Designing a minibinder against Piscirickettsia salmonis ADP-ribose pyrophosphatase

The binder covers a patch of strands and loops on ADP-ribose pyrophosphatase from Piscirickettsia salmonis, where aromatic and aliphatic side chains lie among charged ones. It is a 92-residue helical protein that meets this surface with its second and third helices.

Target sequence: MPLVYDPHEKLVVLLEQFRAGAINDTQTPWLFEIIAGLIEAGENNENVARREIHEEAGLTNIKNLHLIQSFYTSPGSSSEHVYLFAATAKLKGQTKEAIYGLDSEQEDIKRHIISFNDCFKLLQQGAIRNSIAIIAIQWLQQQVYLNRL

Starting binder: HPSLEGLSPSDRRLVLLEREYERALRRVAARPDPEEAKERRFDVEKETWRRVYASGFSPEQRQAFYAVQQELGKRYRRQVLERAAARKAAAQ

Backbone model:
């Protein structure tokens, strides 16, 4: 699962999509997330990340891709395991909002390209409600705070 | 189309919202550009769910609306693709 950002322009990619698991929420079933995908047998994690960036966000020019961390999401109830990547790209000049996803899968995904500051405001306001997205955005915020970008 | 006869006021509002949603999806599916239709559909679904929340429906009523959303979404996504393919074929 790649967090895609531009360290020079201070822009980050978020996805917005409907999540059936949130329909009884008090706010919205439309969640902000990072790019995600299933790893198929025999696939390289980096190649999966590049494919998902293209399919879900329409981006192809990834400059750097490295593993941040791997973890289980809920090991007491699920075997789901995440590989969280940092992916850098040139985002200046890209359309800020565009719809992606496959109609055959009934998938509409709005790609957002927003500033770091706006992304961190969403986090502070509790608008990021996916645990993997929270971890990814907190990692980015820490890199900015520690001047590591 | 579900009848309004014998429904509680809340269930009546839900059925009317479902009818409005279907009409909106039908208008989206009639658009000639499938990429524009996809953008319009996203906005329709998001606005419709905002109205579901504003209407104070029960968890059971929200689940019922989700089932309608899945059924109509599948139907009208297919219709958009079929119309786009027919236009592309006719242009050749």

The target's strands present E16, F18, W30, I99 and K110, flanked by a loop from A20 to P29 and an acidic stretch from D103 to D108. Every swap is made in the binder, and each mutant is compared with the current lead, initially the starting design. All structures and binding effects here are computed estimates that experiments would have to confirm.

1. Binder Y53 lies along the target's D25 to P29 and hydrogen-bonds to the backbone of A22, I23 and D25. In helix 3, K74 contacts target Q106, while R77 touches D103 and Q106 and pairs with D108. Hypothetically, would Y53F+K74Q+R77Y make binding worse or better? Result: Better, as predicted, and this becomes the current lead. F53 gives up the hydrogen bonds but covers the loop, including I23. Q74 only grazes Q106, and Y77 replaces the salt bridge to D108 with a hydrogen bond. Ring packing may compensate for the lost polar contacts, though no single swap can be credited.

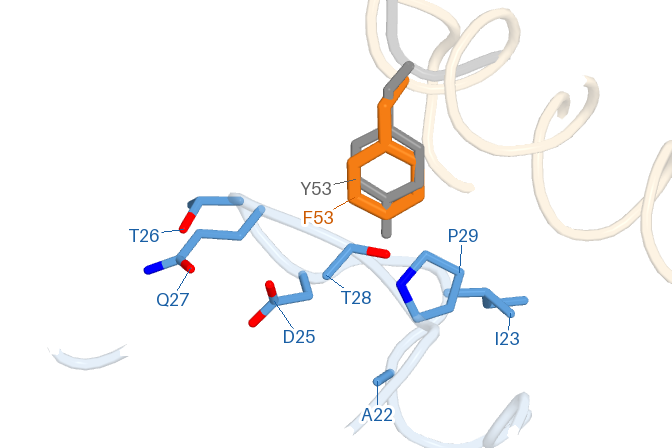
Y53F beside target A22, I23 and D25 to P29, with the old side chain gray, the new one orange and target residues blue. Dashes in these pictures mark polar contacts in a single prediction; a bond that most other predictions lack is treated as absent in the text.

2. Y66, in binder helix 3, rests against the target's F18, A20 and I23. Does Y66M damage binding? Result: It does; predicted binding suffers. Methionine reaches the same residues, but binder K38 loses its hydrogen bond to target G101, and binder Q69 leaves F18. A rigid ring probably fills this hydrophobic patch better than a flexible chain.

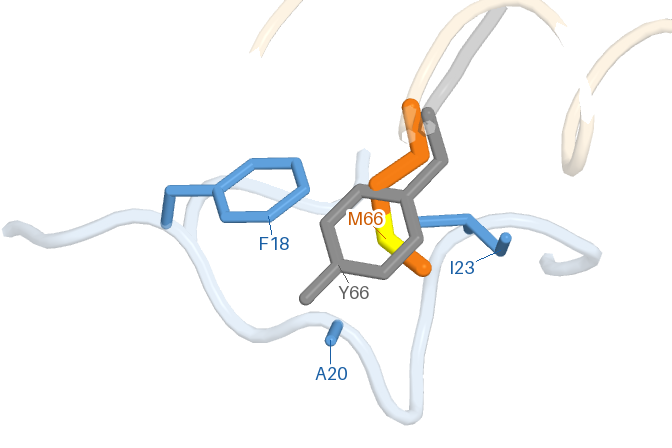
Y66M with target F18, A20 and I23.

3. Binder F42 sits among the target's E16, W30, I99, D108 and K110. F53 covers the I23 to P29 loop, R62 hydrogen-bonds to its backbone, and Y66 meets F18, A20 and I23. Would you estimate that F42D+F53S+R62S+Y66I improves, impairs or maintains binding? Result: Likely impairs, and severely. No reliable bound structure emerges. Removing these rings and the arginine together presumably strips away too much of the interface.

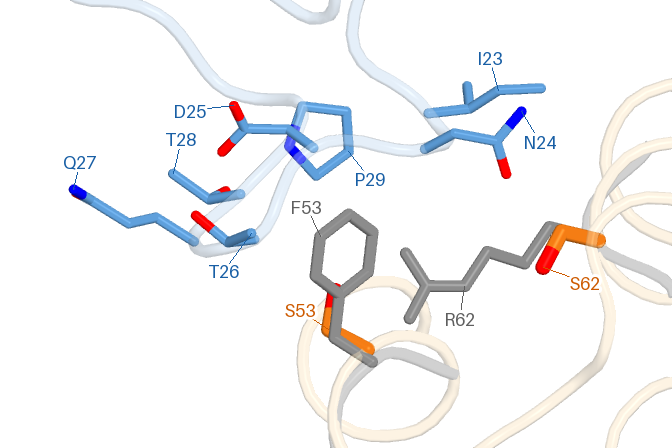
F53S and R62S laid onto the earlier design's pose, with target I23 to P29.

4. R41, in binder helix 2, forms salt bridges with the target's D103 and D108. Does R41G represent an improvement? Result: No, a large predicted regression. Glycine makes no lasting contact. Binder Y77 shifts its packing from D103 to D108, and K38 loses its bond to target G101. The acidic stretch probably needs a positive partner here, and glycine may also loosen the helix.

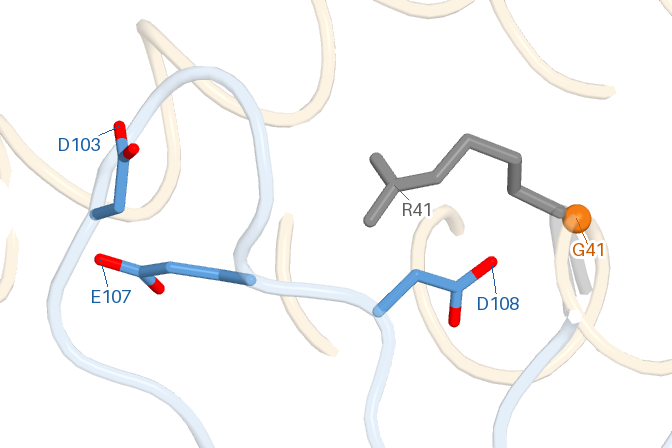
R41G with target D103, E107 and D108.

5. Binder F42 occupies the site around target W30 and I99, and R62 holds the backbone of I23 and D25. Q69 touches target F18, and L81 touches D103. Would you agree that F42Y+R62M+Q69R+L81F binds better than the current lead? Result: Disagree; it is expected to bind far worse, and cannot be placed on the target with confidence. Methionine cannot make arginine's side-chain hydrogen bonds, and a hydroxyl at 42 may fit poorly, but these possibilities cannot be separated.

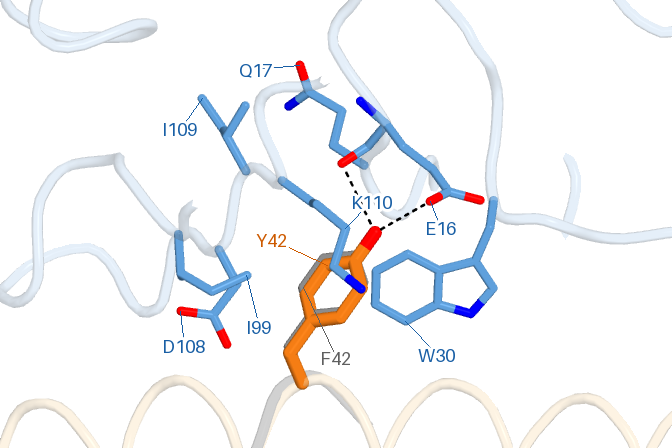
F42Y with target E16, Q17, W30, I99, D108, I109 and K110.

6. Binder D43 and P59 only brush the target's K110 and N24, respectively, while F53 covers the I23 to P29 loop and Q69 meets F18. Does D43G+F53Y+P59L+Q69E help or hurt? Result: It hurts predicted binding badly. Y53 regains backbone hydrogen bonds to I23 and D25 but packs against less of the loop. L59 now contacts N24 as R62 loses it, G43 has no stable partner, and E69 hardly reaches F18. These modest changes do not explain so large a drop, although glycine could destabilize helix 2.

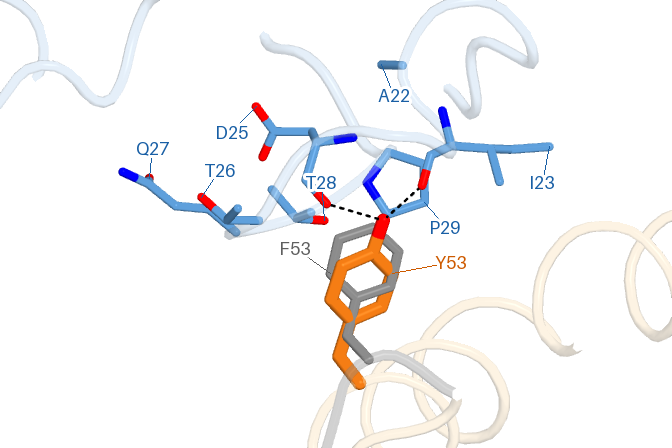
F53Y with target A22, I23 and D25 to P29.

7. Binder E39 touches target I99, F42 fills the neighbouring site, K46 pairs with E16 and leans on W30, and L81 meets D103. Would E39R+F42E+K46V+L81H make binding worse or better? Result: Far worse in the prediction, with no dependable binding arrangement. A carboxylate at 42 would face target E16 and D108 just as the K46 salt bridge disappears, a plausible but unisolated cause.

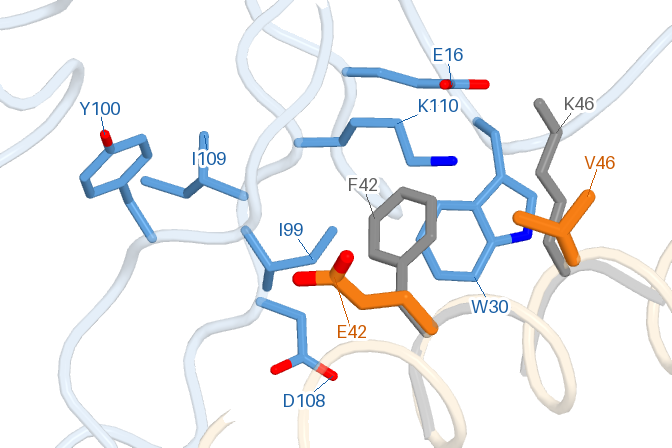
F42E and K46V laid onto the earlier design's pose, with target E16, W30, I99, Y100, D108, I109 and K110.

8. Binder P2 lies in a loop with no regular target contact. F42 and E45 both touch target W30, with F42 also reaching I99 and its neighbours, and Q69 meets F18. Does P2R+F42W+E45L+Q69H damage binding? Result: It doesn't; computed binding improves, and the mutant becomes the current lead. W42 keeps the phenylalanine's partners and adds I109, while L45 spans W30 and D108. R2 stays unengaged, H69 just grazes F18, and K46 no longer packs against E16. Fuller nonpolar coverage around W30 is a reasonable explanation, though the swaps share the credit.

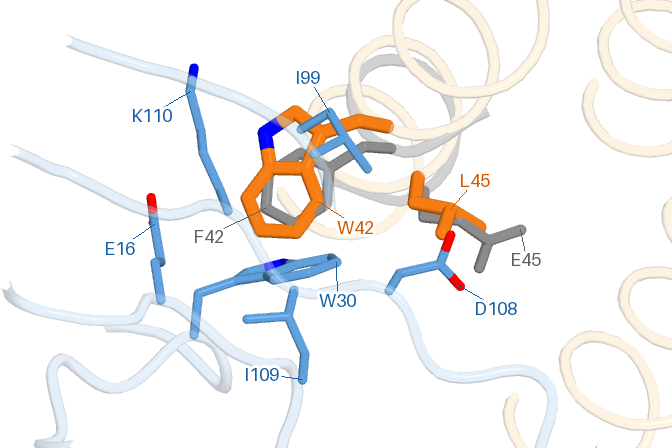
F42W and E45L with target E16, W30, I99, D108, I109 and K110.

9. Binder Q74, in helix 3, rests against target Q106. Is Q74V likely to improve, impair or maintain binding? Result: Likely maintains, so the current lead keeps Q74. Valine touches Q106 too, suggesting that this contact does not require a polar side chain.

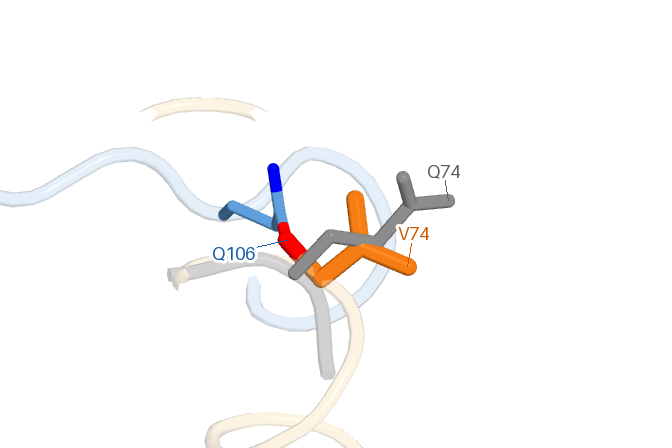
Q74V with target Q106.

10. Binder L25, in helix 1, has no consistent target partner. W42 fills the site between target W30 and I109, H69 skims F18, and Q74 meets Q106. Is L25A+W42F+H69Q+Q74K an improvement? Result: No, a predicted regression. Q69 packs against F18, K74 makes a backbone hydrogen bond with Q106, and binder D43 pairs with K110, among other gains. However, F42 misses I109, and binder L45, Y66 and L81 lose D108, I23 and D103, respectively. The lost packing may outweigh the new bonds, and A25 could also weaken the binder's own fold.

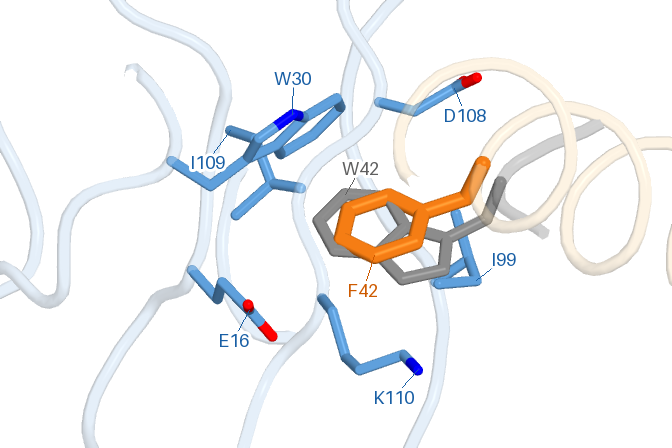
W42F with target E16, W30, I99, D108, I109 and K110.

11. Binder W42 contacts the target's hydrophobic W30, I99 and I109 and its charged E16, D108 and K110. Do you agree with the claim that W42K binds better? Result: Disagree; predicted binding is far worse, and no credible complex forms. This lone swap shows how much the position matters. Despite the nearby acids, the site appears to need a broad, largely nonpolar ring, and lysine might also repel K110.

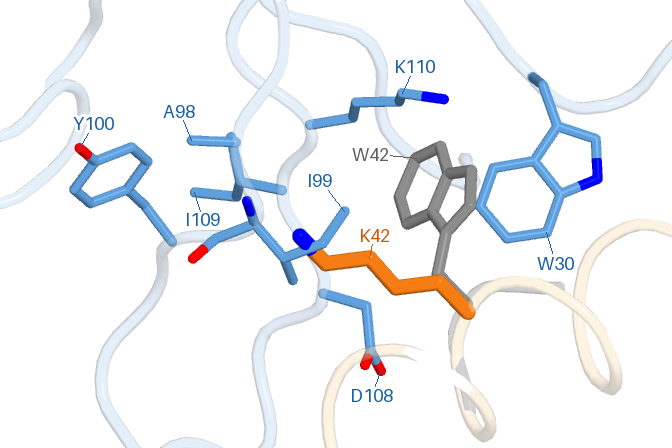
W42K laid onto the earlier design's pose, with target W30, A98, I99, Y100, D108, I109 and K110.

12. Y76, in binder helix 3, makes no lasting contact with the target. Does Y76W help or hurt? Result: It helps predicted binding and is carried into the current lead. W76 does not engage the target either, so contacts cannot explain the gain. The larger ring might steady the helix that carries Y77.

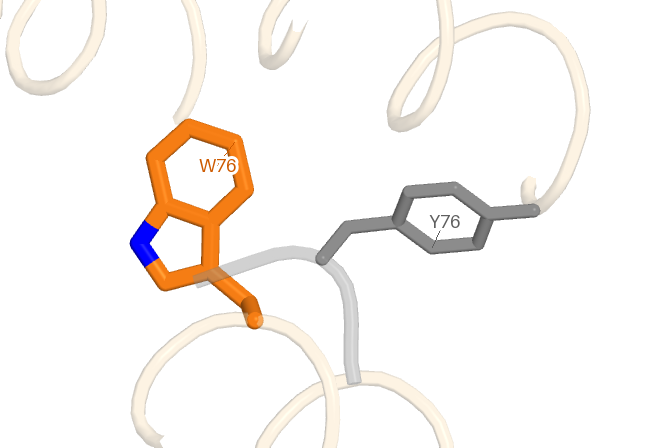
Y76W, with no target residue close enough to be drawn.

13. Binder E39 touches target I99, W49 lies against F18, I23 and P29, and F53 covers the adjoining loop. Y77 contacts D103 and Q106 and hydrogen-bonds to D108 and the E107 backbone. Hypothetically, would E39D+W49F+F53H+Y77V leave binding worse or better? Result: Much worse, by prediction, with the binder's placement left uncertain. Every replacement is smaller, so the combination probably thins the packing at several sites while also removing Y77's hydrogen bonds.

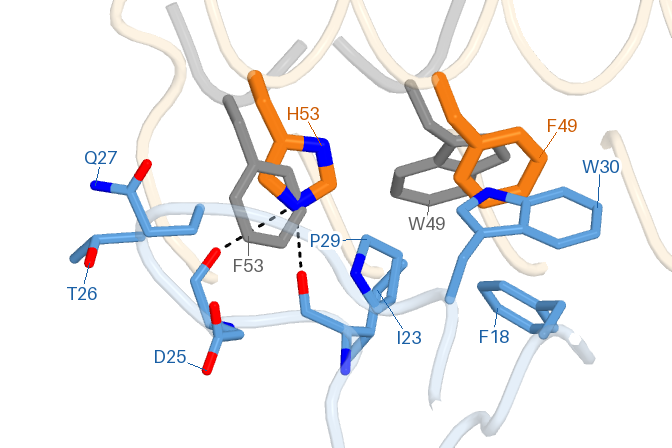
F53H and W49F with target F18, I23, D25, T26, Q27, P29 and W30.

14. Binder K38 touches target I99, hydrogen-bonds to the G101 backbone and pairs with D103. R41 pairs with D108, W49 covers F18, I23 and P29, and Q74 brushes Q106. Does K38V+R41Y+W49K+Q74K damage binding? Result: It does; expected binding suffers greatly, and no trustworthy bound structure is found. The mutant removes positive charges facing the acidic stretch and puts one against a hydrophobic patch, either of which could be costly.

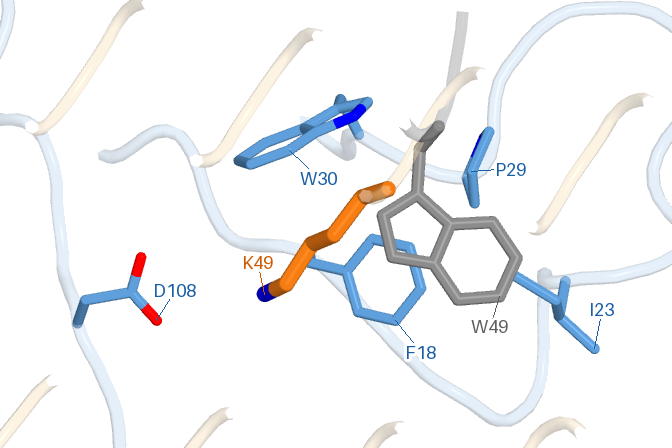
W49K with target F18, I23, P29, W30 and D108.

15. Binder K38 lies along target I99, with its amino group engaging G101 and D103. Would you expect K38Y to improve, impair or maintain binding? Result: Likely impairs. Tyrosine keeps I99 and adds L102 but loses the hydrogen bond and salt bridge. Binder E39 and Y77 also lose I99 and D103, respectively. Extra packing seems a poor trade for lysine's charged tip here.

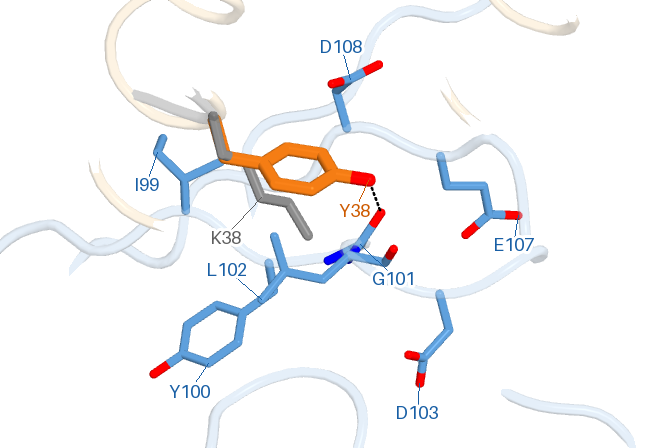
K38Y with target I99 to D103, E107 and D108.

16. E35, in binder helix 2, has no regular partner on the target. Does E35K represent an improvement? Result: Yes, a predicted improvement, and it becomes the current lead. K35 makes no stable contact either, so the reason is uncertain. Reversing the charge may favor longer-range attraction to the target's acidic stretch.

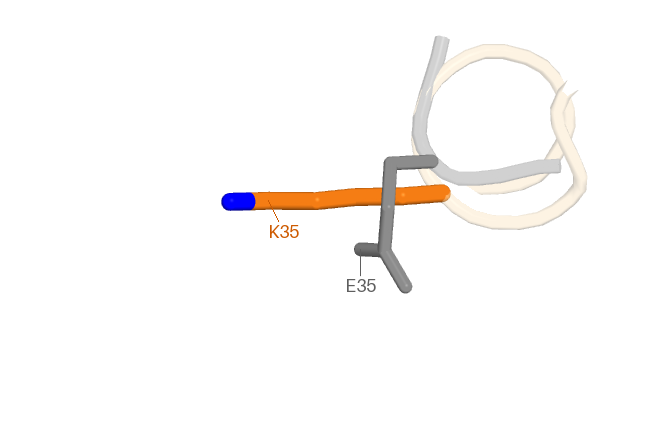
E35K, with no target residue near enough to be drawn.

The best design overall is mutant 16, which carries P2R+E35K+F42W+E45L+Y53F+Q69H+K74Q+Y76W+R77Y. It is predicted to bind far better than the starting design, with a confidently modelled interface.

Final binder: HRSLEGLSPSDRRLVLLEREYERALRRVAARPDPKEAKERRWDVLKETWRRVFASGFSPEQRQAFYAVHQELGQRWYRQVLERAAARKAAAQ

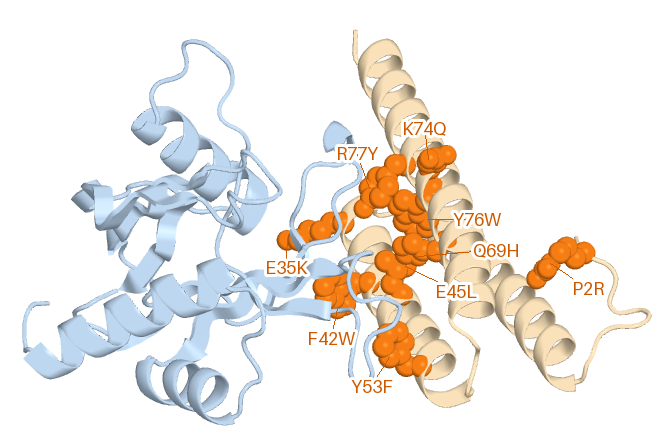
The final complex, with the target pale blue, the binder pale orange and side chains that differ from the start shown as orange spheres.

For this target, the predictions favor a nonpolar core edged with charges. Binder position 42 suits a large ring, with tryptophan in the best design, beside L45 on target W30. Binder W49, F53 and Y66 cover target F18, I23 and the loop through P29, whose backbone R62 holds. Binder K38 and R41 supply positive charge to target D103 and D108, supported by Y77, while K46 pairs with E16. The evidence is firmest at binder positions 38, 41, 42 and 66, which were changed singly.

Position 74 accepts glutamine or valine, and W76 and K35 are favored without direct contact. The predictions argue against a charge at 42, replacing the basic residues at 38 and 41, exchanging Y66 for a flexible chain, or shrinking several interface rings at once.